Reading a nanobody interface with a YtkA-like domain

One lysine stands out at this site, because the starting nanobody engages both its charged tip and its backbone. It belongs to the target, a YtkA-like domain-containing protein from unclassified Gammaproteobacteria. Nothing here is measured: all structures and binding effects are computed predictions.

Target sequence: MLKKFVVLFFISSTCASAQSIAPNLETISQHGYIIKIFSELSPITINNIHNWIINIEDSNYNPISDLTINVYGGMPVHSHGLPTNPKVTSQILPGVYKLEGIKFHMAGEWEIVMEIKKDNSTDIAKIIFDIK

Starting nanobody: QVQLQESGGGLVQAGGSLRLSCAASRSIWSFDSMNWYRQPPGMQRELVATITLSGSTDYADSVKGRFTISRDRARNTVYLQMNSLKPEDTGVYYCNAGNLVAGTRETKNYWGQGTQVTVSS

Predicted structure:
């Protein structure tokens, strides 16, 4: 009875935390990096400053460490940028980056551009999505 | 319809300087990058300099320290300042704008018609 209970809890926790969480946003970079974004706010709401986790892997799902990531955004229709200047402040784990201080001040279509630098190489990824 | 128009090419002696200009028919800030390429006689077109949306710049090793890419929002123009010119810098110089298709690896490229640069010894 006790062994059943322990096995059930461990299996549930391990499987649920790793595989059940879908990224809020996902794209591929020009060089082929797989980029998944997990937002602190789900759904993303306007006028709330928050943080993102950015996961970056190569085409073989190996984490890509030691990147410099610059994040820019705007609304293509309105020619407005982000109301804040979000920064990647840390690499929490290999290939896992914390972006702090993002905010969206208007509902509508937004574009996020990520410039991804490693050594002398610059890569670019772009995501378009709607904010309610 | 995007149009890019280069100017400022010409004949110059080795050790001289030229400044190329690229005027765009719409805001250069609407592109992910602005670039200069060159095609030397009988060779393939090669990237010379890039400036990204953030203003970060990068250069081919053969021109680093001699060439500078810059941009002017008010004039909607990208420049290539070329100093200490060498005969191997001879070629047709092309302005290029790049725009990544969101969610893909595909880049749309827009090209100017080119301007001739000839460096005599």
């Amino acid at each position: 009875m006790l062994k059943k209970f322990v096995v059930l809890f461990f299996i549930s926790s391990t499987c649920a935390s790793a595989q059940s969480i879908a990224p809020n946003l996902e794209t591929i970079s020009q060089h082929g990096y797989i980029i998944k974004i997990f937002s602190e706010l789900s759904p993303i709401t306007i006028n709330n400053i928050h943080n993102w986790i950015i996961n970056i892997e190569d085409s073989n799902y190996n984490p890509i460490s030691d990147l410099t990531i610059n994040v820019y955004g705007g609304m293509p229709v309105h020619s407005h940028g982000l109301p804040t200047n979000p920064k990647v402040t840390s690499q929490i784990l290999p290939g896992v980056y914390k972006l702090e201080g993002i905010k969206f001040h208007m509902a509508g279509e937004w574009e996020i551009v990520m410039e991804i630098k490693k050594d002398n190489s610059t890569d670019i990824a772009k995501i378009i999505f709607d904010i309610k | 319809q995007v149009q890019l128009q280069e100017s400022g090419g010409g004949l110059v002696q080795a050790g001289g300087s030229l400044r190329l200009s690229c005027a765009a028919s719409r805001s250069i800030w609407s592109f992910d990058s602005m670039n200069w390429y060159r095609q030397p006689p009988g060779m393939q077109r090669e990237l010379v300099a890039t400036i990204t949306l953030s203003g970060s710049t990068d250069y081919a090793d053969s021109v680093k320290g001699r060439f500078t890419i810059s941009r002017d929002r008010a004039r909607n123009t990208v420049y290539l300042q070329m100093n200490s010119l060498k005969p191997e810098d001879t070629g047709v110089y092309y302005c290029n704008a790049g725009n990544l298709v969101a969610g893909t690896r595909e880049t749309k490229n827009y090209w100017g018609q080119g301007t001739q640069v000839t460096v005599s010894s």

That lysine is target K126, on a strand contacted by the binder's CDR1 and CDR3 loops. CDR3 also reaches target Q30, while CDR2 gathers around target E115. Numbering runs sequentially along each chain rather than following an antibody scheme. Each variant is made from, and compared with, the best design so far, called the template.

1. In CDR3, binder N99 hydrogen-bonds to target K126, and binder T107 to target Q30. How do N to Q at position 99 and T to H at position 107 affect the favourability of binding? Prediction: it goes down. Both new residues only graze their partners, and binder D32 loses its salt bridge to target K126, although binder S30 gains a backbone hydrogen bond there. The larger side chains probably miss the original bonding geometry. The template stays.

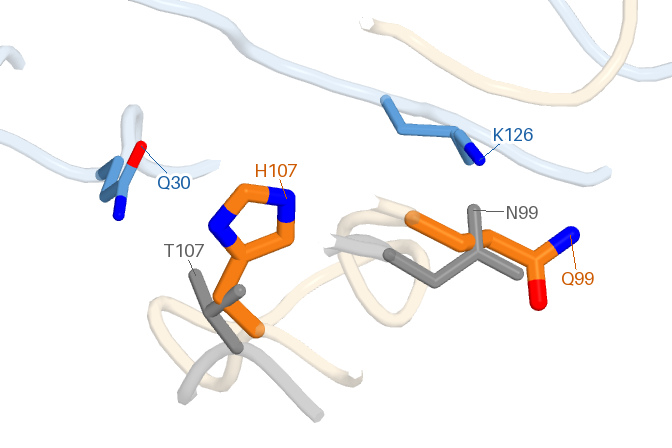
N to Q at position 99 and T to H at position 107 near target Q30 and K126, with old side chains gray, new ones orange and target residues blue. Throughout, dashed lines are the polar contacts of just the one model drawn; the description keeps to bonds found in a majority of the models.

2. Binder D58 in CDR2 brushes target N120, and binder T104 in CDR3 brushes target T27 and I28. Do D to G at position 58 and T to I at position 104 favour binding or disfavour it? Prediction: they strongly disfavour it. No reliable bound arrangement emerges, which such faint original contacts do not explain. Neither change is kept.

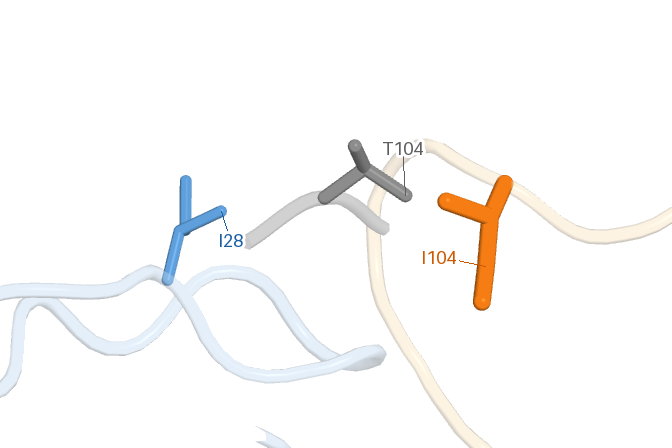
T to I at position 104, overlaid on the template's pose, beside target I28.

3. In CDR2, binder S54 rests against target Y72 and hydrogen-bonds to target E115, while binder D58 makes little contact. Do S to R at position 54 and D to R at position 58 undermine what the template does well? Prediction: yes, severely. Binder R54 bonds to target Y72 and pairs with E115, but lies near the positive target K117; binder R58 finds no steady partner. The binder shifts, and its T52 and S56 lose hydrogen bonds. Bulk and charge repulsion may outweigh the new salt bridge, and the template stays.

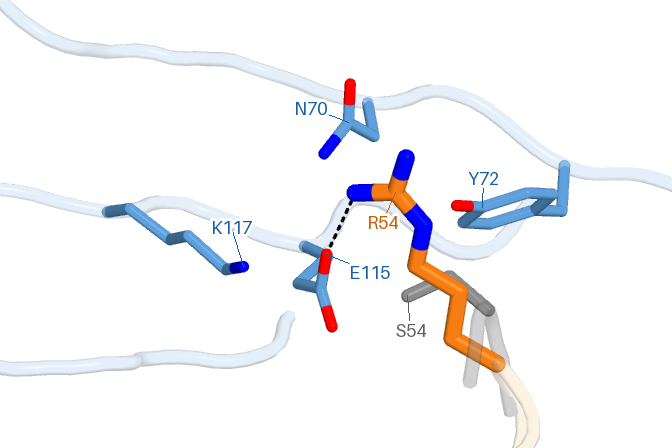
S to R at position 54 among target N70, Y72, E115 and K117.

4. Binder T52 in CDR2 hydrogen-bonds to target E115, and binder G103 in CDR3 bonds backbone to backbone with target K126. Would T to G at position 52 with G to A at position 103 make a stronger or weaker candidate? Prediction: much weaker. The complex cannot be modelled with confidence. Removing a hydroxyl or restricting a flexible glycine backbone could each be responsible. Both changes are dropped.

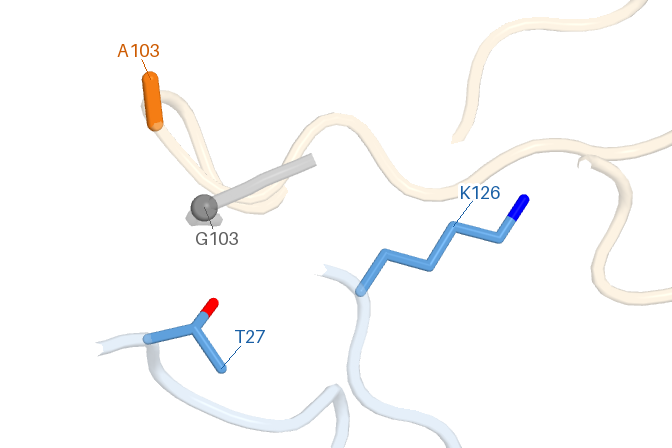
G to A at position 103 beside target T27 and K126.

5. Binder D32 in CDR1 touches target I124 and forms a salt bridge with target K126; binder D58 remains peripheral. What happens to affinity with D to E at position 32 and D to S at position 58? Prediction: it holds about steady. Binder E32 keeps both contacts, suggesting that either acid serves, and binder S58 has no lasting partner. Binder W29 now lies against target Y72, G73 and G74, perhaps offsetting contacts lost by binder T52, S54 and S56. The template stays.

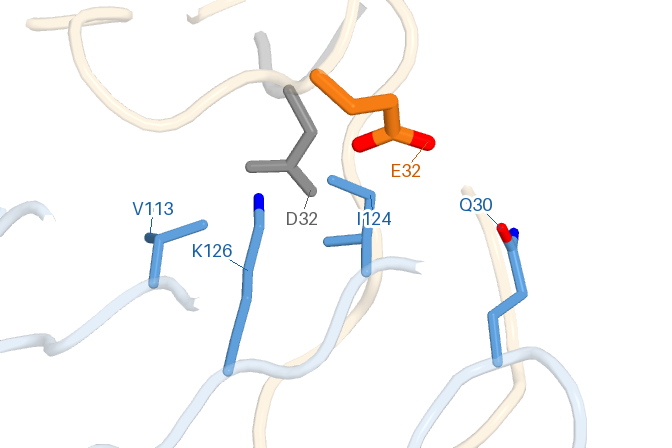
D to E at position 32 with target Q30, V113, I124 and K126.

6. Binder M34 in CDR1 has no steady target contact. Binder R105 in CDR3 lies across target I28, Q30 and G32 and hydrogen-bonds to the backbone of target Q30 and H31. How do M to V at position 34 and R to P at position 105 affect the favourability of binding? Prediction: it goes down sharply. Binder V34 stays off the target, and P105 touches only target Q30. Proline lacks arginine's reach and hydrogen-bond donors, a loss that a new bond from binder G103 to target T27 apparently cannot repay. Neither change is kept.

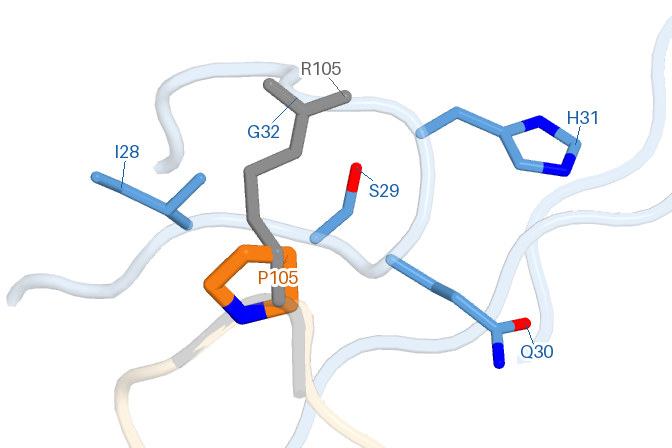
R to P at position 105 beside target I28 through G32.

7. Binder S54 bonds to target E115. Binder L100 in CDR3 nestles among target Q30, I124, A125 and K126, and its backbone bonds to that lysine. Do S to M at position 54 and L to W at position 100 favour binding? Prediction: they heavily disfavour it. No dependable complex forms in the model. Methionine lacks serine's hydroxyl, and tryptophan may overfill the leucine's space, but the effects cannot be separated. The template stays.

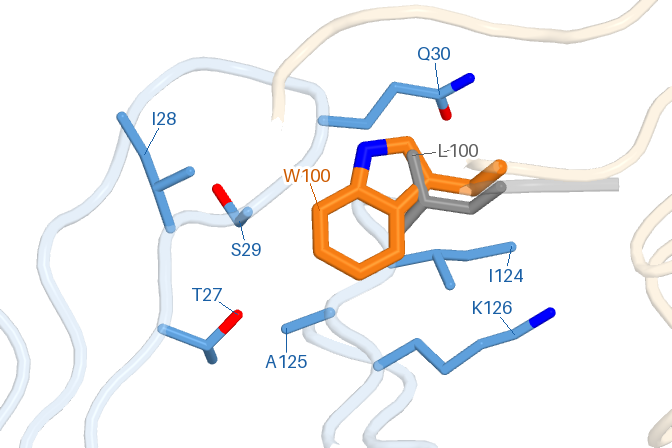
L to W at position 100 near target Q30, I124, A125 and K126.

8. In CDR1, neither binder W29 nor S33 contacts the target steadily. Do W to R at position 29 and S to L at position 33 undermine the template? Prediction: no, they build on it. Binder L33 meets target I124, while binder R29 has no steady partner. Binder S56 and D58 gain hydrogen bonds to target T122, though binder N99 loses its bond to target K126. The hydrophobic pairing plausibly helps, but neither change is tested alone. This variant becomes the template.

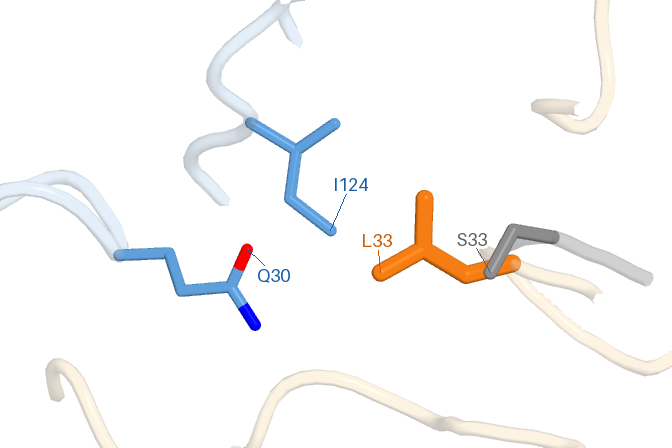
S to L at position 33 beside target Q30 and I124.

9. Binder S56 in CDR2 now hydrogen-bonds to target K117 and T122, and binder D58 touches target S121 and bonds to T122. Would S to L at position 56 with D to F at position 58 make a stronger or weaker candidate? Prediction: far weaker. The model finds no convincing placement, possibly because neither new side chain can hydrogen-bond to this polar patch. Both changes are dropped.

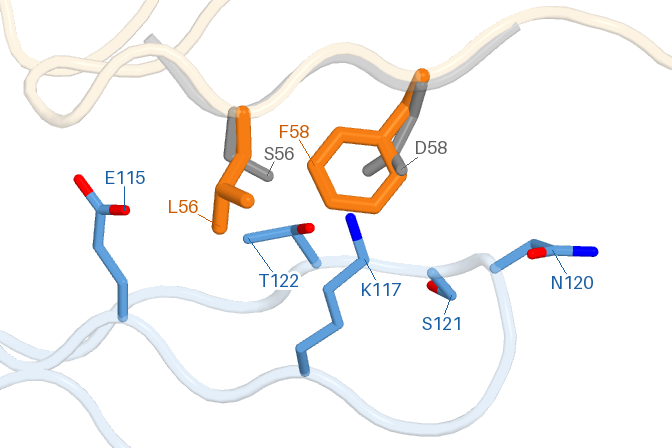
S to L at position 56 and D to F at position 58, overlaid on the template's pose, near target K117, S121 and T122.

10. Binder D32 pairs with target K126, and binder R105 holds the target's Q30 loop. What happens to affinity with D to N at position 32 and R to P at position 105? Prediction: it falls steeply. No trustworthy complex results. Losing a charge pair and the arginine's bonds together probably removes too much support. The template stays.

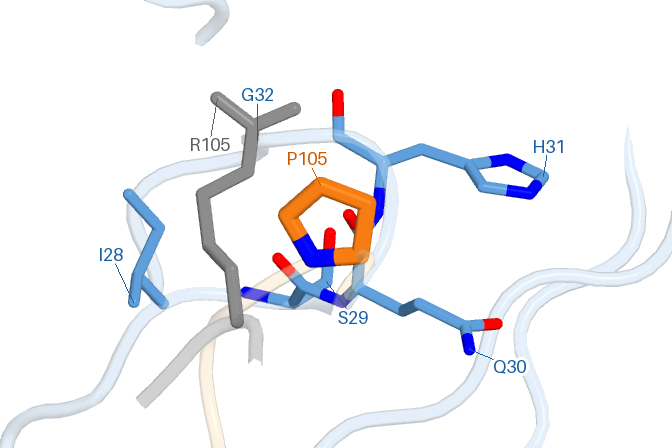
R to P at position 105, overlaid on the template's pose, beside target I28 through G32.

11. Binder A102 in CDR3 sits against target K126, I127 and I128, and binder R105 still holds the Q30 loop. How do A to S at position 102 and R to P at position 105 affect the favourability of binding? Prediction: it goes down. Binder S102 touches target I128 and bonds to its backbone. Binder P105 touches target I28 and Q30 without hydrogen bonding, and binder L100 loses target Q30. Every variant with this proline fares worse, which casts suspicion on it. Neither change is kept.

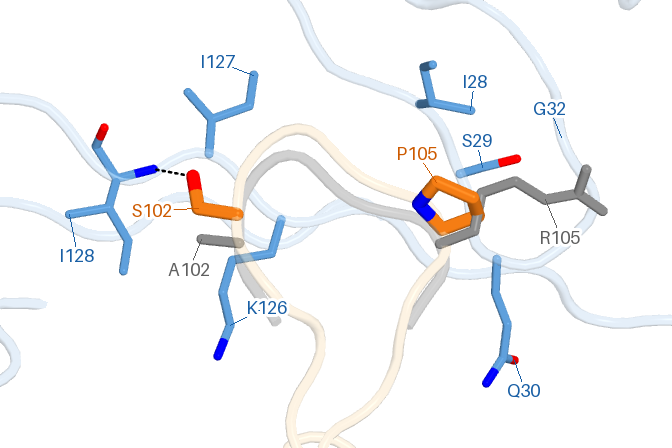
A to S at position 102 and R to P at position 105 with target I28, Q30, K126 and I128.

12. In CDR2, binder L53 only skims target E115, and binder S56 bonds to target K117 and T122. Do L to F at position 53 and S to T at position 56 favour binding? Prediction: they favour it. Binder F53 takes over contact with target Y72 from binder S54, and its backbone bonds to target E115. Binder T56 bonds to target N70, binder D58 gains a salt bridge with target K117, and binder K64 in the framework bonds to target N120. The gain may come from the whole loop settling differently. This variant becomes the template.

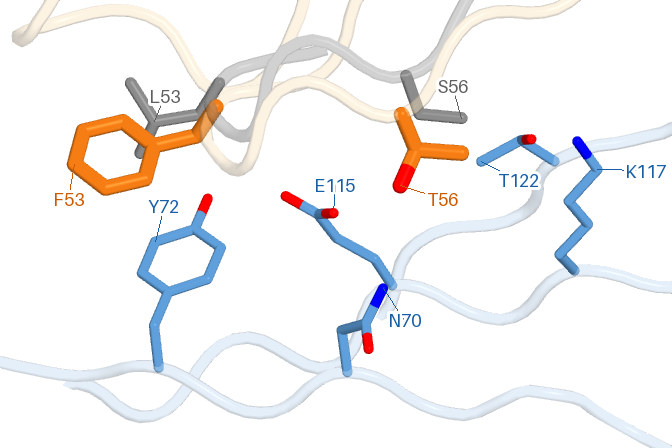
L to F at position 53 and S to T at position 56 among target N70, Y72, E115 and K117.

13. Binder F53 rests on target Y72, and binder T56 bonds to target N70. Do F to L at position 53 and T to Y at position 56 undermine the template? Prediction: no, the variant keeps pace. Binder L53 retains the phenylalanine's contacts, so a ring seems optional there. Binder Y56 spreads over target N70, E115, K117 and T122, perhaps compensating as binder D58 loses its salt bridge and a hydrogen bond. The template stays.

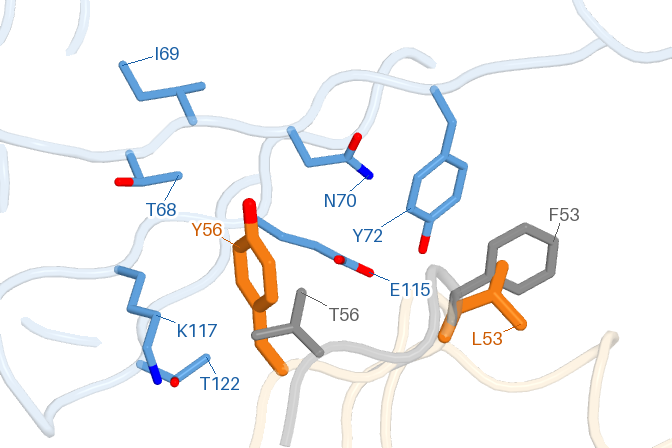
F to L at position 53 and T to Y at position 56 near target N70, Y72, E115 and K117.

14. Binder T56 bonds to target N70, and the backbone of its neighbour T57 bonds to target K117. Would T to Y at position 56 with T to D at position 57 make a stronger or weaker candidate? Prediction: neither; it seems equivalent. Binder D57 keeps the backbone bond, which needs no particular side chain. Binder Y56 covers target N70, E115 and K117, again apparently balancing the same losses at binder D58. The template stays.

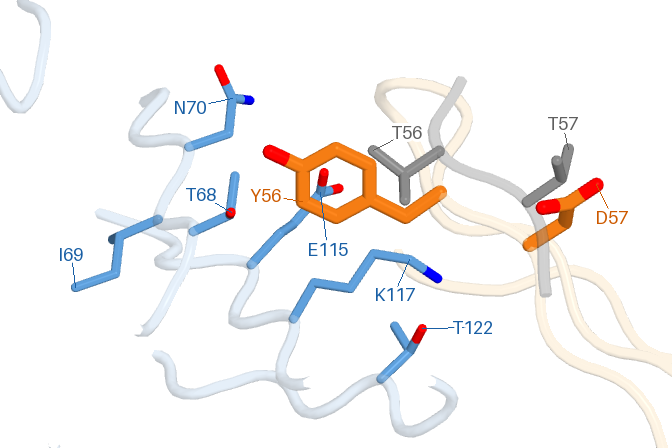
T to Y at position 56 and T to D at position 57 near target N70, E115, K117 and T122.

15. Binder L33 touches target I124, and binder A102 lies along target K126 to I128. What happens to affinity with L to I at position 33 and A to N at position 102? Prediction: it drops sharply. Binder I33 keeps its contact, and N102 touches and bonds to target I128. However, binder G103 loses its backbone bond to target K126, binder D58 loses its salt bridge, and binder D32 comes near the like-charged target E111. The larger residue at 102 may displace CDR3. Both changes are dropped.

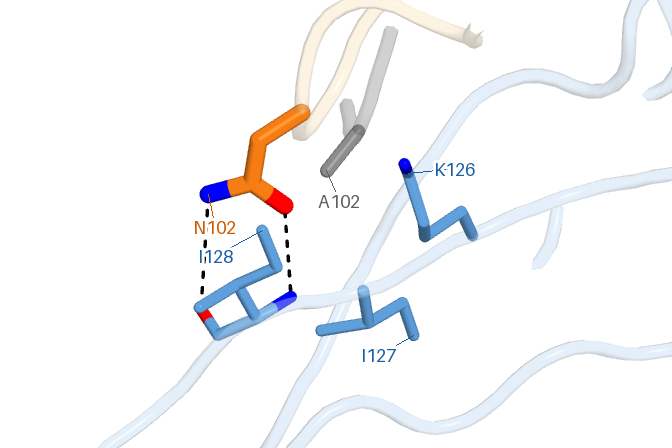
A to N at position 102 beside target K126, I127 and I128.

16. Binder D58 engages target K117, S121 and T122, and binder L100 fills the space between target Q30 and the K126 strand. How do D to F at position 58 and L to D at position 100 affect the favourability of binding? Prediction: it plunges. No credible bound arrangement appears. A ring replaces polar bonds and a charge replaces hydrophobic packing, so both may be mismatched. The template stays.

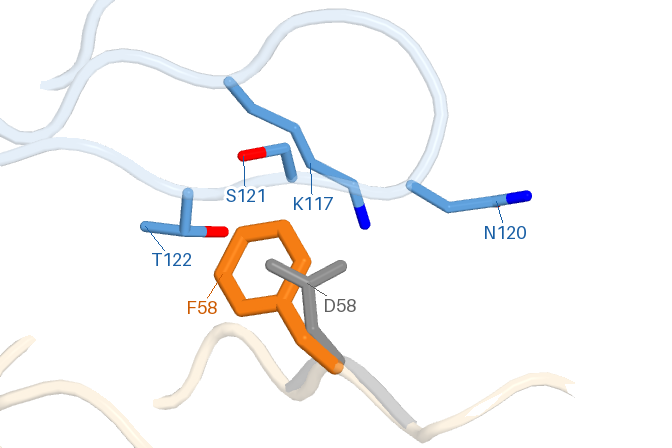
D to F at position 58, overlaid on the template's pose, near target K117, N120, S121 and T122.

17. Binder N99 now only grazes target K126, while binder R105 bonds to the backbone of target Q30 and H31. Do N to R at position 99 and R to F at position 105 favour binding? Prediction: they strongly disfavour it. The binder cannot be placed with confidence. Phenylalanine cannot supply arginine's hydrogen bonds, and a new positive charge might repel target K126. Neither change is kept.

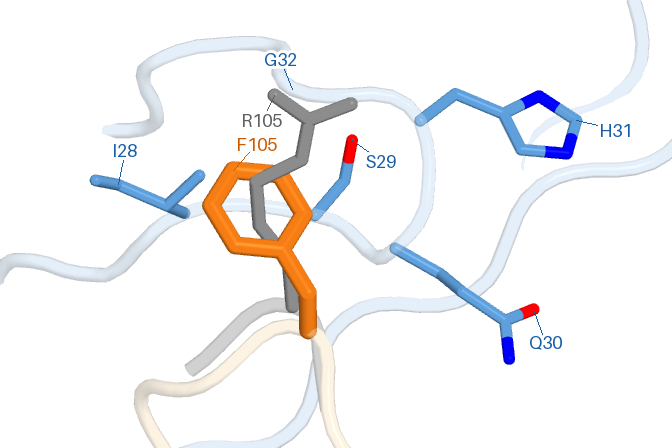
R to F at position 105 beside target I28 through G32.

The best design overall is variant 12, which has a confidently modelled interface and is predicted to bind better than the start. It carries W to R at position 29, S to L at position 33, L to F at position 53 and S to T at position 56.

Final nanobody: QVQLQESGGGLVQAGGSLRLSCAASRSIRSFDLMNWYRQPPGMQRELVATITFSGTTDYADSVKGRFTISRDRARNTVYLQMNSLKPEDTGVYYCNAGNLVAGTRETKNYWGQGTQVTVSS

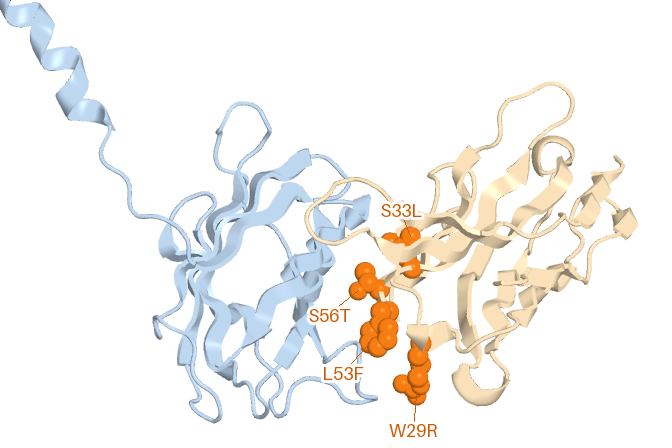
The whole final complex, with the target pale blue, the binder pale orange and side chains that differ from the start as orange spheres.

What does this target want? Because the changes come in pairs, each preference is an inference. Along the target's I124 to I128 strand, the predictions favour an acid at binder position 32 for target K126, leucines at binder 33 and 100, a small alanine at 102 and glycine at 103. Target Q30 and its loop are best served by binder R105 and T107.

Around target E115, the predictions favour small hydroxyl side chains at binder 52 and 54, with phenylalanine or leucine at 53 against target Y72. Binder 56 accepts threonine or tyrosine, and aspartate at binder 58 suits target K117 and T122, although its salt bridge appears replaceable.

The predictions argue against proline or phenylalanine at binder 105, bulk at 54 or 102, a large ring or an acid at 100, phenylalanine at 58, and added positive charge beside the target's lysines.